# Study questions on a minibinder for TraK

The target is the conjugal transfer protein TraK from Caballeronia.

Target sequence: MEKMSLSQRIAAQVLAESTGPSGAVNRATFLGIQSEVQRAIEEGWSILAIHRALQDSGVISFGYQAFRRYVKALIIDKNLAGIRTNQR

Starting binder: HLSSEEKRRLFIEQFRAKVEELKAKYPQLRPQIDLVAARIIAISEGVDGFGEDTGALYDLFAGAFRGIPPSPDFNRFANDLWDFIDDFFANN

Predicted structure:
């Protein structure tokens, strides 16, 4: 039984139907691995090291600046909003 | 607003100042910081059309970190440096 989120299922579908790199394909690719990226950050890996490993293995094709933007928007800023809520 | 050459000079000037700040913050990392800084300055001096394709420039700058073992302190330094880089290109 799979515990994939809706976002992960959408990302998998976009990747299965991909016809080339684009903003939507890149975002879908990141959403499909977001939990793994978040885990790696929590384990102490740098954002650069994570990007390098993912790019070298062919999981992502987009550059480091785009990767930093996705990490910041989808992991770091999300966690800061949660932290502020919890610290009330 | 800035030409590529003006942007290159401004980046190198501000980057050198940031590097001195980070060496003070992470004195245990001085050799690693000096190495990364020298590599980024060399890249900045050598690229055509500085800042016109920041994605490509980021990939070149990322290469400056090759061969340096990761560590918790180095990761914090890298985050601080990349935050500066992000801020520079957001404002210029």

Every structure here is a computer prediction, and every verdict on binding is inferred from such predictions; nothing has been measured.

1. Q: The first round makes two edits in the binder's helix 3, T to I at position 54 and A to Y at position 62. How does the pair fare against the starting design?
A: It is predicted to be harmful, and the starting design remains the current lead. There, binder T54 hydrogen-bonds to target Q65, and the backbone of binder A62 hydrogen-bonds to target R52. The model does not place the new side chains with confidence. One likely factor is that isoleucine's side chain cannot hydrogen-bond to Q65, though the two edits cannot be separated.

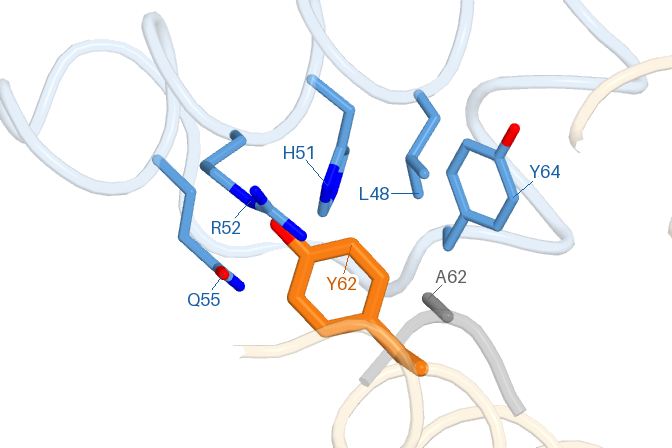
Close-up of the A62Y edit, with the old side chain gray, the new one orange and target residues L48, H51, R52, Q55 and Y64 blue. Here and below, any dashes link polar atoms that lie close in one sampled model; the description keeps to bonds found in a majority of the models.

2. Q: Now D to L at position 59 (helix 3) is paired with D to N at position 86 (helix 4). What happens?
A: The pair underperforms the current lead in silico and is dropped. In the lead, binder D59 hydrogen-bonds to the backbone of target Y64, while D86 forms a salt bridge with target R68. Neither contact can be confirmed in the variant, whose pose is uncertain. Both edits remove a negative charge, which probably suits a site containing R68 poorly.

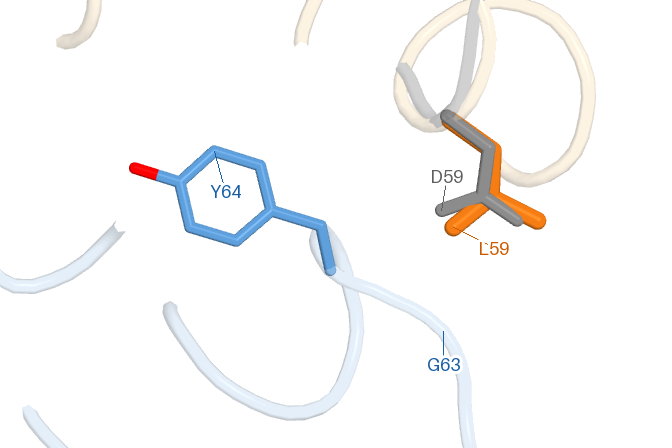
Close-up of the D59L edit, laid onto the earlier design's pose, with target residues G63 and Y64.

3. Q: Three edits come together: T to L at position 54 and Y to I at position 58, both in helix 3, and N to R at position 75 in helix 4. Do they help?
A: No, they are predicted to be strongly harmful, and the lead is unchanged. It uses T54 to hydrogen-bond to target Q65, Y58 to rest against the same residue, and N75 to hydrogen-bond to the backbone of target G44. No reliable arrangement replaces these. Leucine's side chain cannot hydrogen-bond to Q65, which may contribute, but the blame cannot be divided.

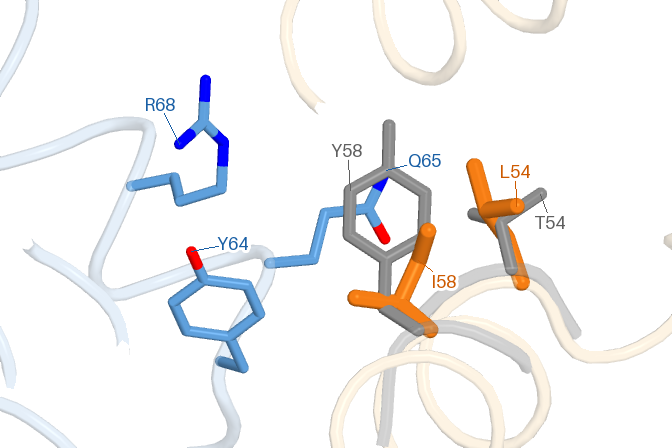
Close-up of the Y58I and T54L edits, laid onto the earlier design's pose, with target residues Y64, Q65 and R68.

4. Q: The next round combines T to D at position 54, Y to Q at position 58 and W to F at position 82, the last of these in helix 4. What is the verdict?
A: The trio underperforms by a wide margin in silico, so none of it is kept. In the lead, T54 and Y58 both meet target Q65, and W82 lies against target Y64 and R68. The variant's own contacts are too uncertain to read. Phenylalanine is still aromatic, so the loss of the ring at 58 is perhaps the likelier suspect, but this round cannot settle it.

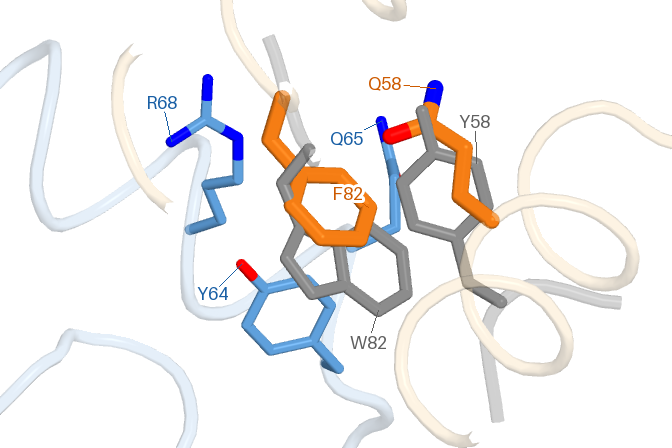
Close-up of the W82F and Y58Q edits, with target residues Y64, Q65 and R68.

5. Q: Two helix 3 edits follow, D to T at position 59 and A to I at position 62. Is the result better or worse than the lead?
A: Much worse, by prediction, and the lead stands. It has D59 hydrogen-bonding to the backbone of target Y64 and the backbone of A62 hydrogen-bonding to target R52. Neither can be relied on in the new model. Isoleucine is bulkier than alanine, so crowding at 62 is a possible reason, though the edit at 59 may matter as much.

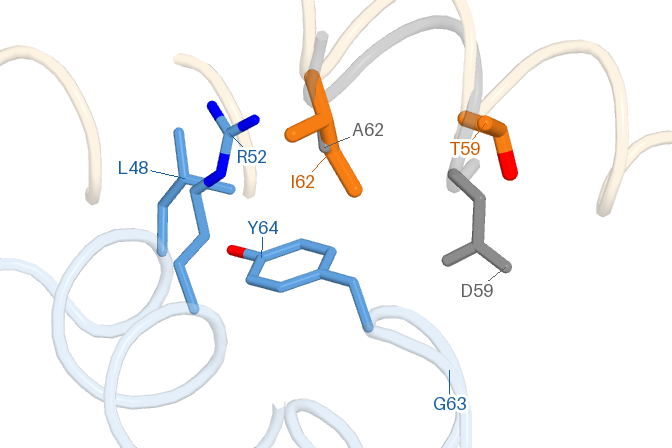
Close-up of the A62I and D59T edits, with target residues L48, R52, G63 and Y64.

6. Q: What follows from Y to G at position 58 and A to L at position 62, in helix 3, together with R to L at position 66 in the loop after it?
A: A large predicted loss; the trio is discarded. In the lead, Y58 rests on target Q65, A62 offers its backbone to target R52, and R66 sits against R52 despite sharing its positive charge. Glycine has no side chain with which to replace the tyrosine's contact, which probably matters, but the pose is too unsure to say more.

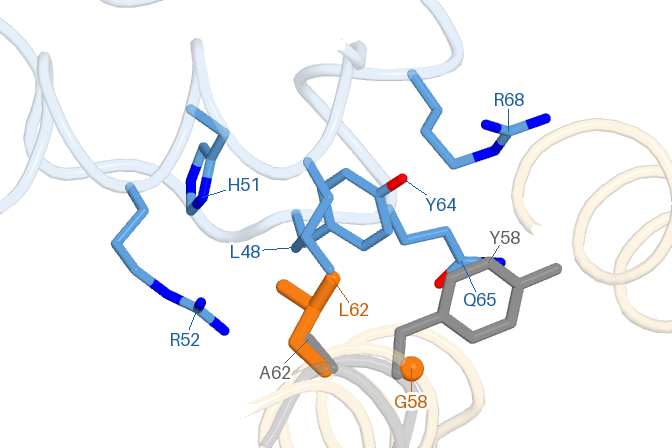
Close-up of the A62L and Y58G edits, laid onto the earlier design's pose, with target residues L48, H51, R52, Y64, Q65 and R68.

7. Q: Helix 4 alone is edited this time, with N to Y at position 75 and W to A at position 82. How does the design respond?
A: It is predicted to be harmed, and the lead holds. N75 had hydrogen-bonded to the backbone of target G44, and W82 had lain against target Y64 and R68. The model gives no trustworthy replacement for either. Alanine is far smaller than tryptophan, so lost contact surface at 82 is a reasonable inference.

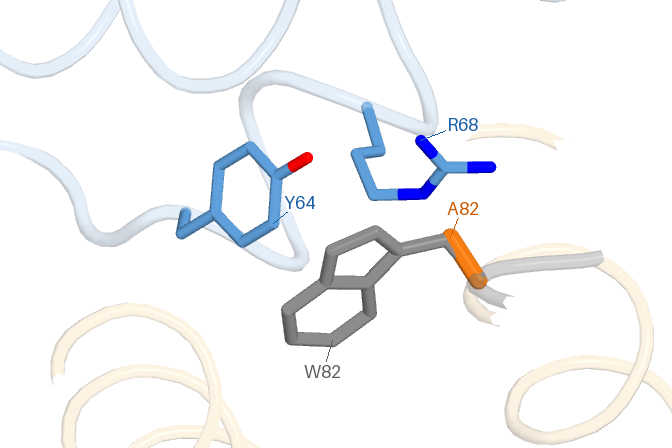
Close-up of the W82A edit, laid onto the earlier design's pose, with target residues Y64 and R68.

8. Q: In helix 3, G to L at position 55 is tried with F to K at position 65. What does the prediction say?
A: It says strongly harmful, so both residues revert. In the lead, the backbone of G55 hydrogen-bonds to target Q65, and F65 presses on target L48. Afterwards the interface is not confidently modelled. Lysine brings a charge to a place where phenylalanine had met a greasy leucine, a likely mismatch, though the edit at 55 could also be at fault.

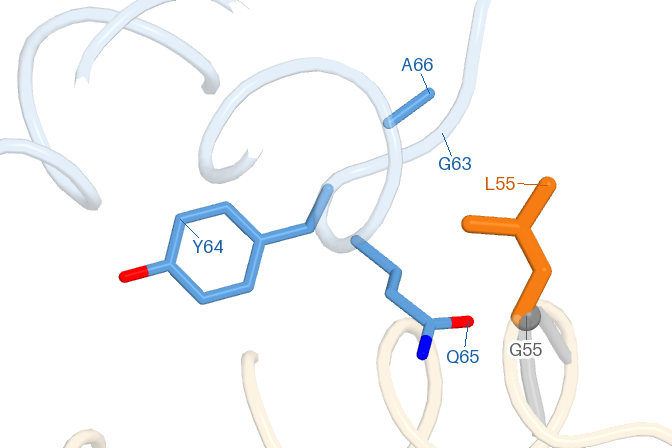
Close-up of the G55L edit, laid onto the earlier design's pose, with target residues G63, Y64, Q65 and A66.

9. Q: This round joins Y to E at position 58 (helix 3), P to A at position 70 (loop) and D to Q at position 86 (helix 4). Does it displace the lead?
A: Far from it: the trio underperforms heavily in silico. Y58 had touched target Q65 and D86 had formed a salt bridge with target R68, while P70 had no steady contact to lose. The variant's contacts remain unclear. Glutamine cannot keep D86's salt bridge because it carries no charge, which may be part of the cause.

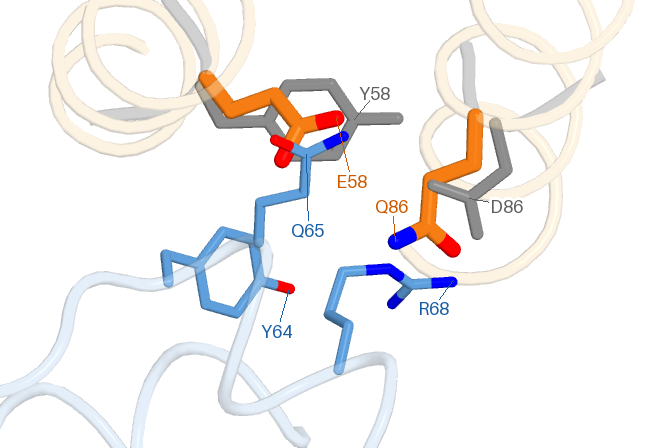
Close-up of the Y58E and D86Q edits, laid onto the earlier design's pose, with target residues Y64, Q65 and R68.

10. Q: R to N at position 66 (loop) is combined with A to T at position 78 (helix 4). What is the result?
A: The pair is predicted to be very helpful and becomes the current lead, so N66 and T78 carry forward. R66 had sat close to target R52, positive beside positive; N66 hydrogen-bonds to R52 instead. T78 now touches target S46 and L48, where A78 had no steady contact. Elsewhere, P70 meets target W45, and N79 touches S46 and hydrogen-bonds to the backbone of I47. Relief of the like charge is a plausible reason, but the two edits share the credit.

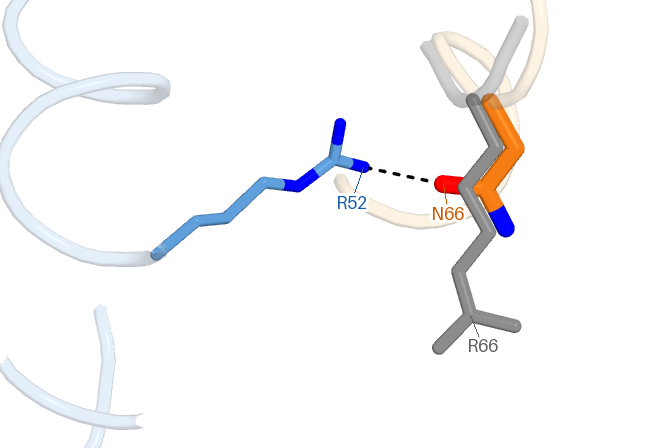
Close-up of the R66N edit, with target residue R52.

11. Q: Against this lead, helix 3 receives D to E at position 59 and A to L at position 62. Do they improve it?
A: They are predicted to be harmful, and D59 and A62 stay. Yet the contacts look richer. E59 hydrogen-bonds to the backbone of target Y64, where D59 in this lead has only a faint touch. L62 adds contact with target L48 and Y64 while its backbone keeps the hydrogen bond to R52, and W82 also reaches L48. The listed contacts do not explain the loss.

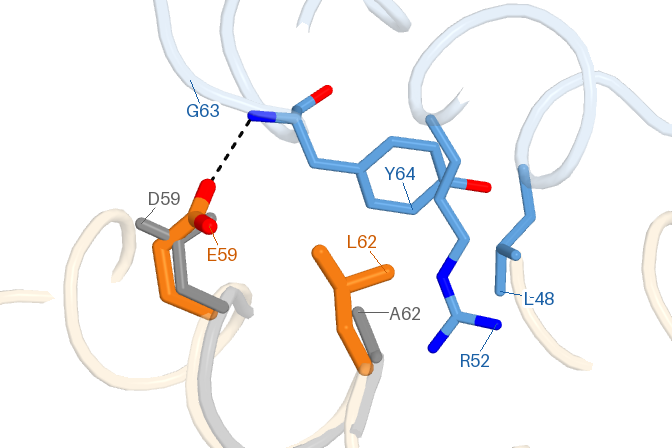
Close-up of the A62L and D59E edits, with target residues L48, R52, G63 and Y64.

12. Q: What is the effect of F to L at position 65 (helix 3) with D to A at position 86 (helix 4)?
A: The pair does far worse than the lead in silico and is not adopted. In the lead, F65 rests on target L48, and D86 forms salt bridges with target R68 and K72. The new pose is not dependable. Alanine cannot pair with either positive charge, a probable weakness, though leucine at 65 arrives at the same time.

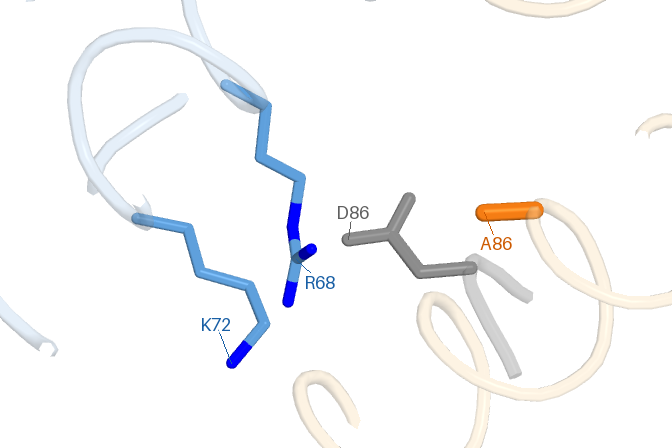
Close-up of the D86A edit, with target residues R68 and K72.

13. Q: L to Q at position 60 (helix 3) now joins N to D at position 79 (helix 4). Is this pair kept?
A: Yes. It outperforms the lead in silico, and Q60 and D79 carry forward. Position 60 has no steady target contact before or after. At 79, asparagine and aspartate alike touch target S46 and hydrogen-bond to the backbone of I47. With these contacts unchanged, the source of the gain is unclear.

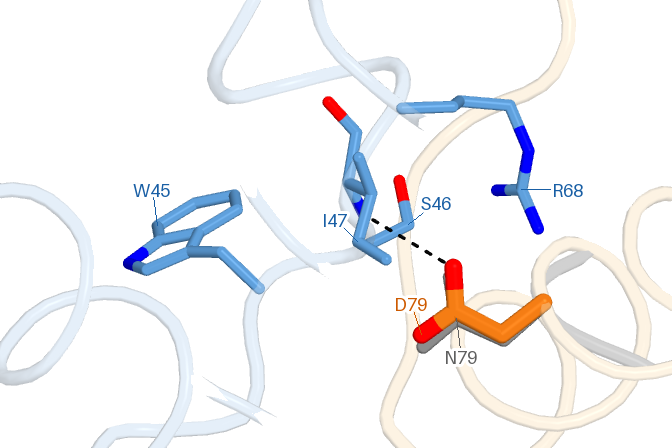
Close-up of the N79D edit, with target residues W45, S46, I47 and R68.

14. Q: Two larger side chains are tested: Y to W at position 58 (helix 3) and D to E at position 79 (helix 4). How do they compare?
A: They underperform the current lead in silico, so Y58 and D79 remain. W58 keeps target Q65 and adds Y64. E79 keeps its earlier contacts and adds a touch on I47 and a salt bridge with R68. Elsewhere, N75 loses its touch on S46, and D86 loses its salt bridge with K72. Those losses may outweigh the gains, but that is only an inference.

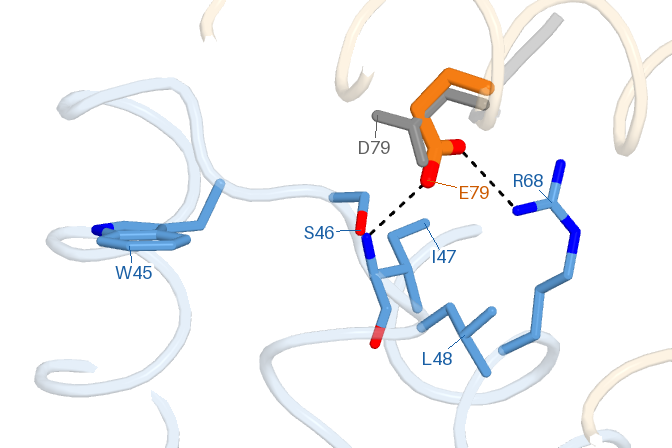
Close-up of the D79E edit, with target residues W45, S46, I47, L48 and R68.

15. Q: What do A to P at position 62 (helix 3) and N to Q at position 75 (helix 4) do?
A: Together they are predicted to be severely harmful, and the lead is untouched. In it, the backbone of A62 hydrogen-bonds to target R52, and N75 hydrogen-bonds to the backbone of G44 and touches S46. No firm pose survives. Proline is known to disturb helices, a likely problem in helix 3, though the edit at 75 may contribute.

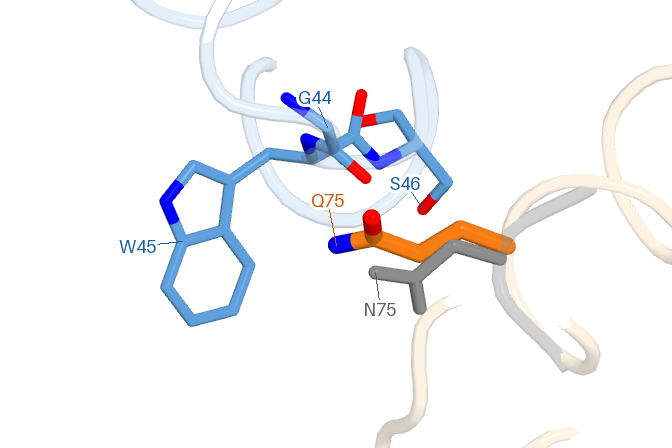
Close-up of the N75Q edit, laid onto the earlier design's pose, with target residues G44, W45 and S46.

16. Q: Three edits arrive at once: L to E at position 35 (helix 2), G to N at position 63 (helix 3) and W to F at position 82 (helix 4). What is the outcome?
A: The trio is predicted to be helpful, and E35, N63 and F82 join the lead. Position 35 has no steady target contact, and position 63 has only a slight one with target R52, before and after. F82 retains W82's contacts with Y64 and R68, as another aromatic ring plausibly can, and Y58 now reaches those two residues as well. Which edit brings the gain is unknown.

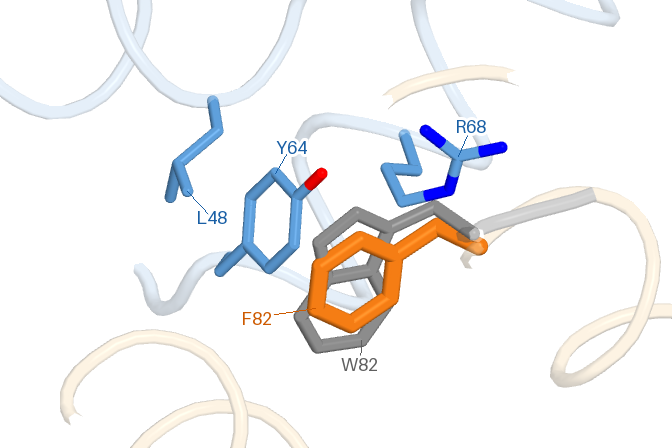
Close-up of the W82F edit, with target residues L48, Y64 and R68.

17. Q: Y to H at position 58 and A to G at position 62, in helix 3, are tried with N to S at position 75 in helix 4. Does the lead change?
A: It does not; the trio is predicted to be harmful. H58 still meets target Y64 and Q65 but loses R68. G62 keeps the backbone hydrogen bond to R52. S75 still touches S46 but gives up the hydrogen bond to the backbone of G44, perhaps because serine is shorter than asparagine. The lost contacts at 58 and 75 fit the result.

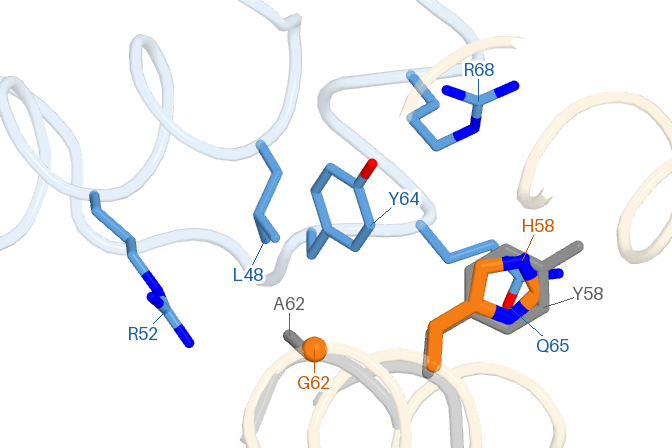
Close-up of the Y58H and A62G edits, with target residues L48, R52, Y64, Q65 and R68.

18. Q: Helix 3 takes A to E at position 62 and F to I at position 65. What does the model predict?
A: A markedly harmful change, which is rejected. E62 gains target L48, Y64 and a hydrogen bond to H51, but the backbone hydrogen bond to R52 disappears. I65 still touches L48, and F82 now does too. Meanwhile P70 loses W45, and T78 loses both S46 and L48. The new contacts seem to come at the expense of established ones.

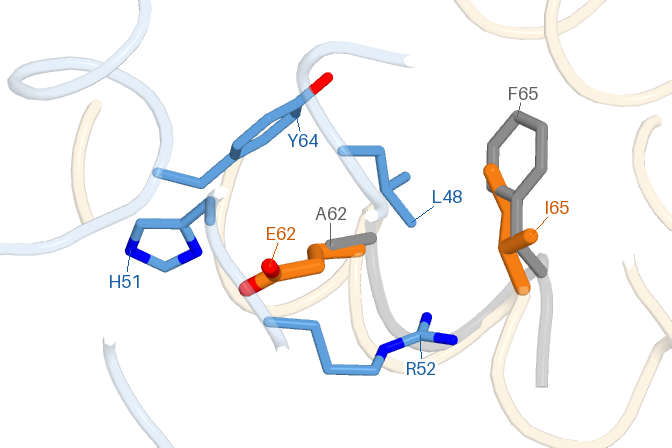
Close-up of the A62E and F65I edits, with target residues L48, H51, R52 and Y64.

19. Q: G to S at position 55, Y to Q at position 58 and F to G at position 65 all fall in helix 3. How do they measure up to the lead?
A: They underperform it greatly in silico. In the lead, G55's backbone hydrogen-bonds to target Q65, Y58 covers Y64, Q65 and R68, and F65 sits on L48. The variant's pose cannot be trusted. Two aromatic rings vanish together, which probably costs contact surface.

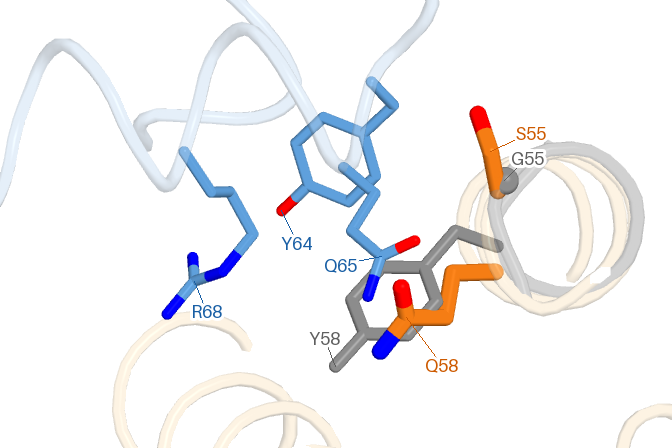
Close-up of the Y58Q and G55S edits, laid onto the earlier design's pose, with target residues Y64, Q65 and R68.

The overall best is therefore the lead from round 16, predicted to be far better than the starting design. It carries L35E, L60Q, G63N, R66N, A78T, N79D and W82F.

Final design: HLSSEEKRRLFIEQFRAKVEELKAKYPQLRPQIDEVAARIIAISEGVDGFGEDTGALYDQFANAFNGIPPSPDFNRFTDDLFDFIDDFFANN

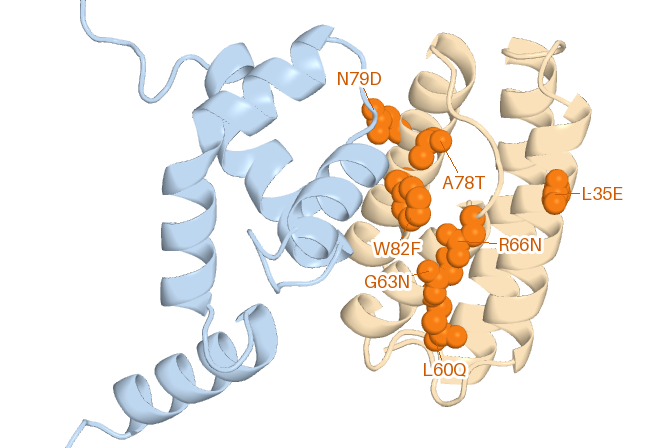
The whole final complex, with the target pale blue, the binder pale orange and the side chains that differ from the start shown as orange spheres.

Q: What does this target want from a binder?
A: Every round changes at least two residues, so these lessons are what the predictions favor, not proof about single positions. Around target Y64, Q65 and R68, they favor tyrosine at 58, since every replacement there sits in a losing set, and an aromatic residue at 82, where phenylalanine appears in both a failed set and a successful one. F65 suits target L48; lysine, leucine, isoleucine and glycine there all sit in losing sets. Position 62 favors alanine, whose backbone reaches R52; larger residues and glycine alike fare worse in company.

Polar side chains carry much of the rest. T54 hydrogen-bonds to Q65, and D59, N75 and D79 hydrogen-bond to the target's backbone; replacements for these four all come in losing sets. Acids at 83 and 86 face the positive R68 and K72; 83 is never tested, but every uncharged substitute at 86 appears in a losing set. Near R52, asparagine at 66 is favored over arginine, whose like charge is probably best avoided. G55 is also best left alone, as leucine and serine there both belong to losing sets. Extra contacts alone are a poor guide: rounds 11, 14 and 18 all gain some and still fall behind.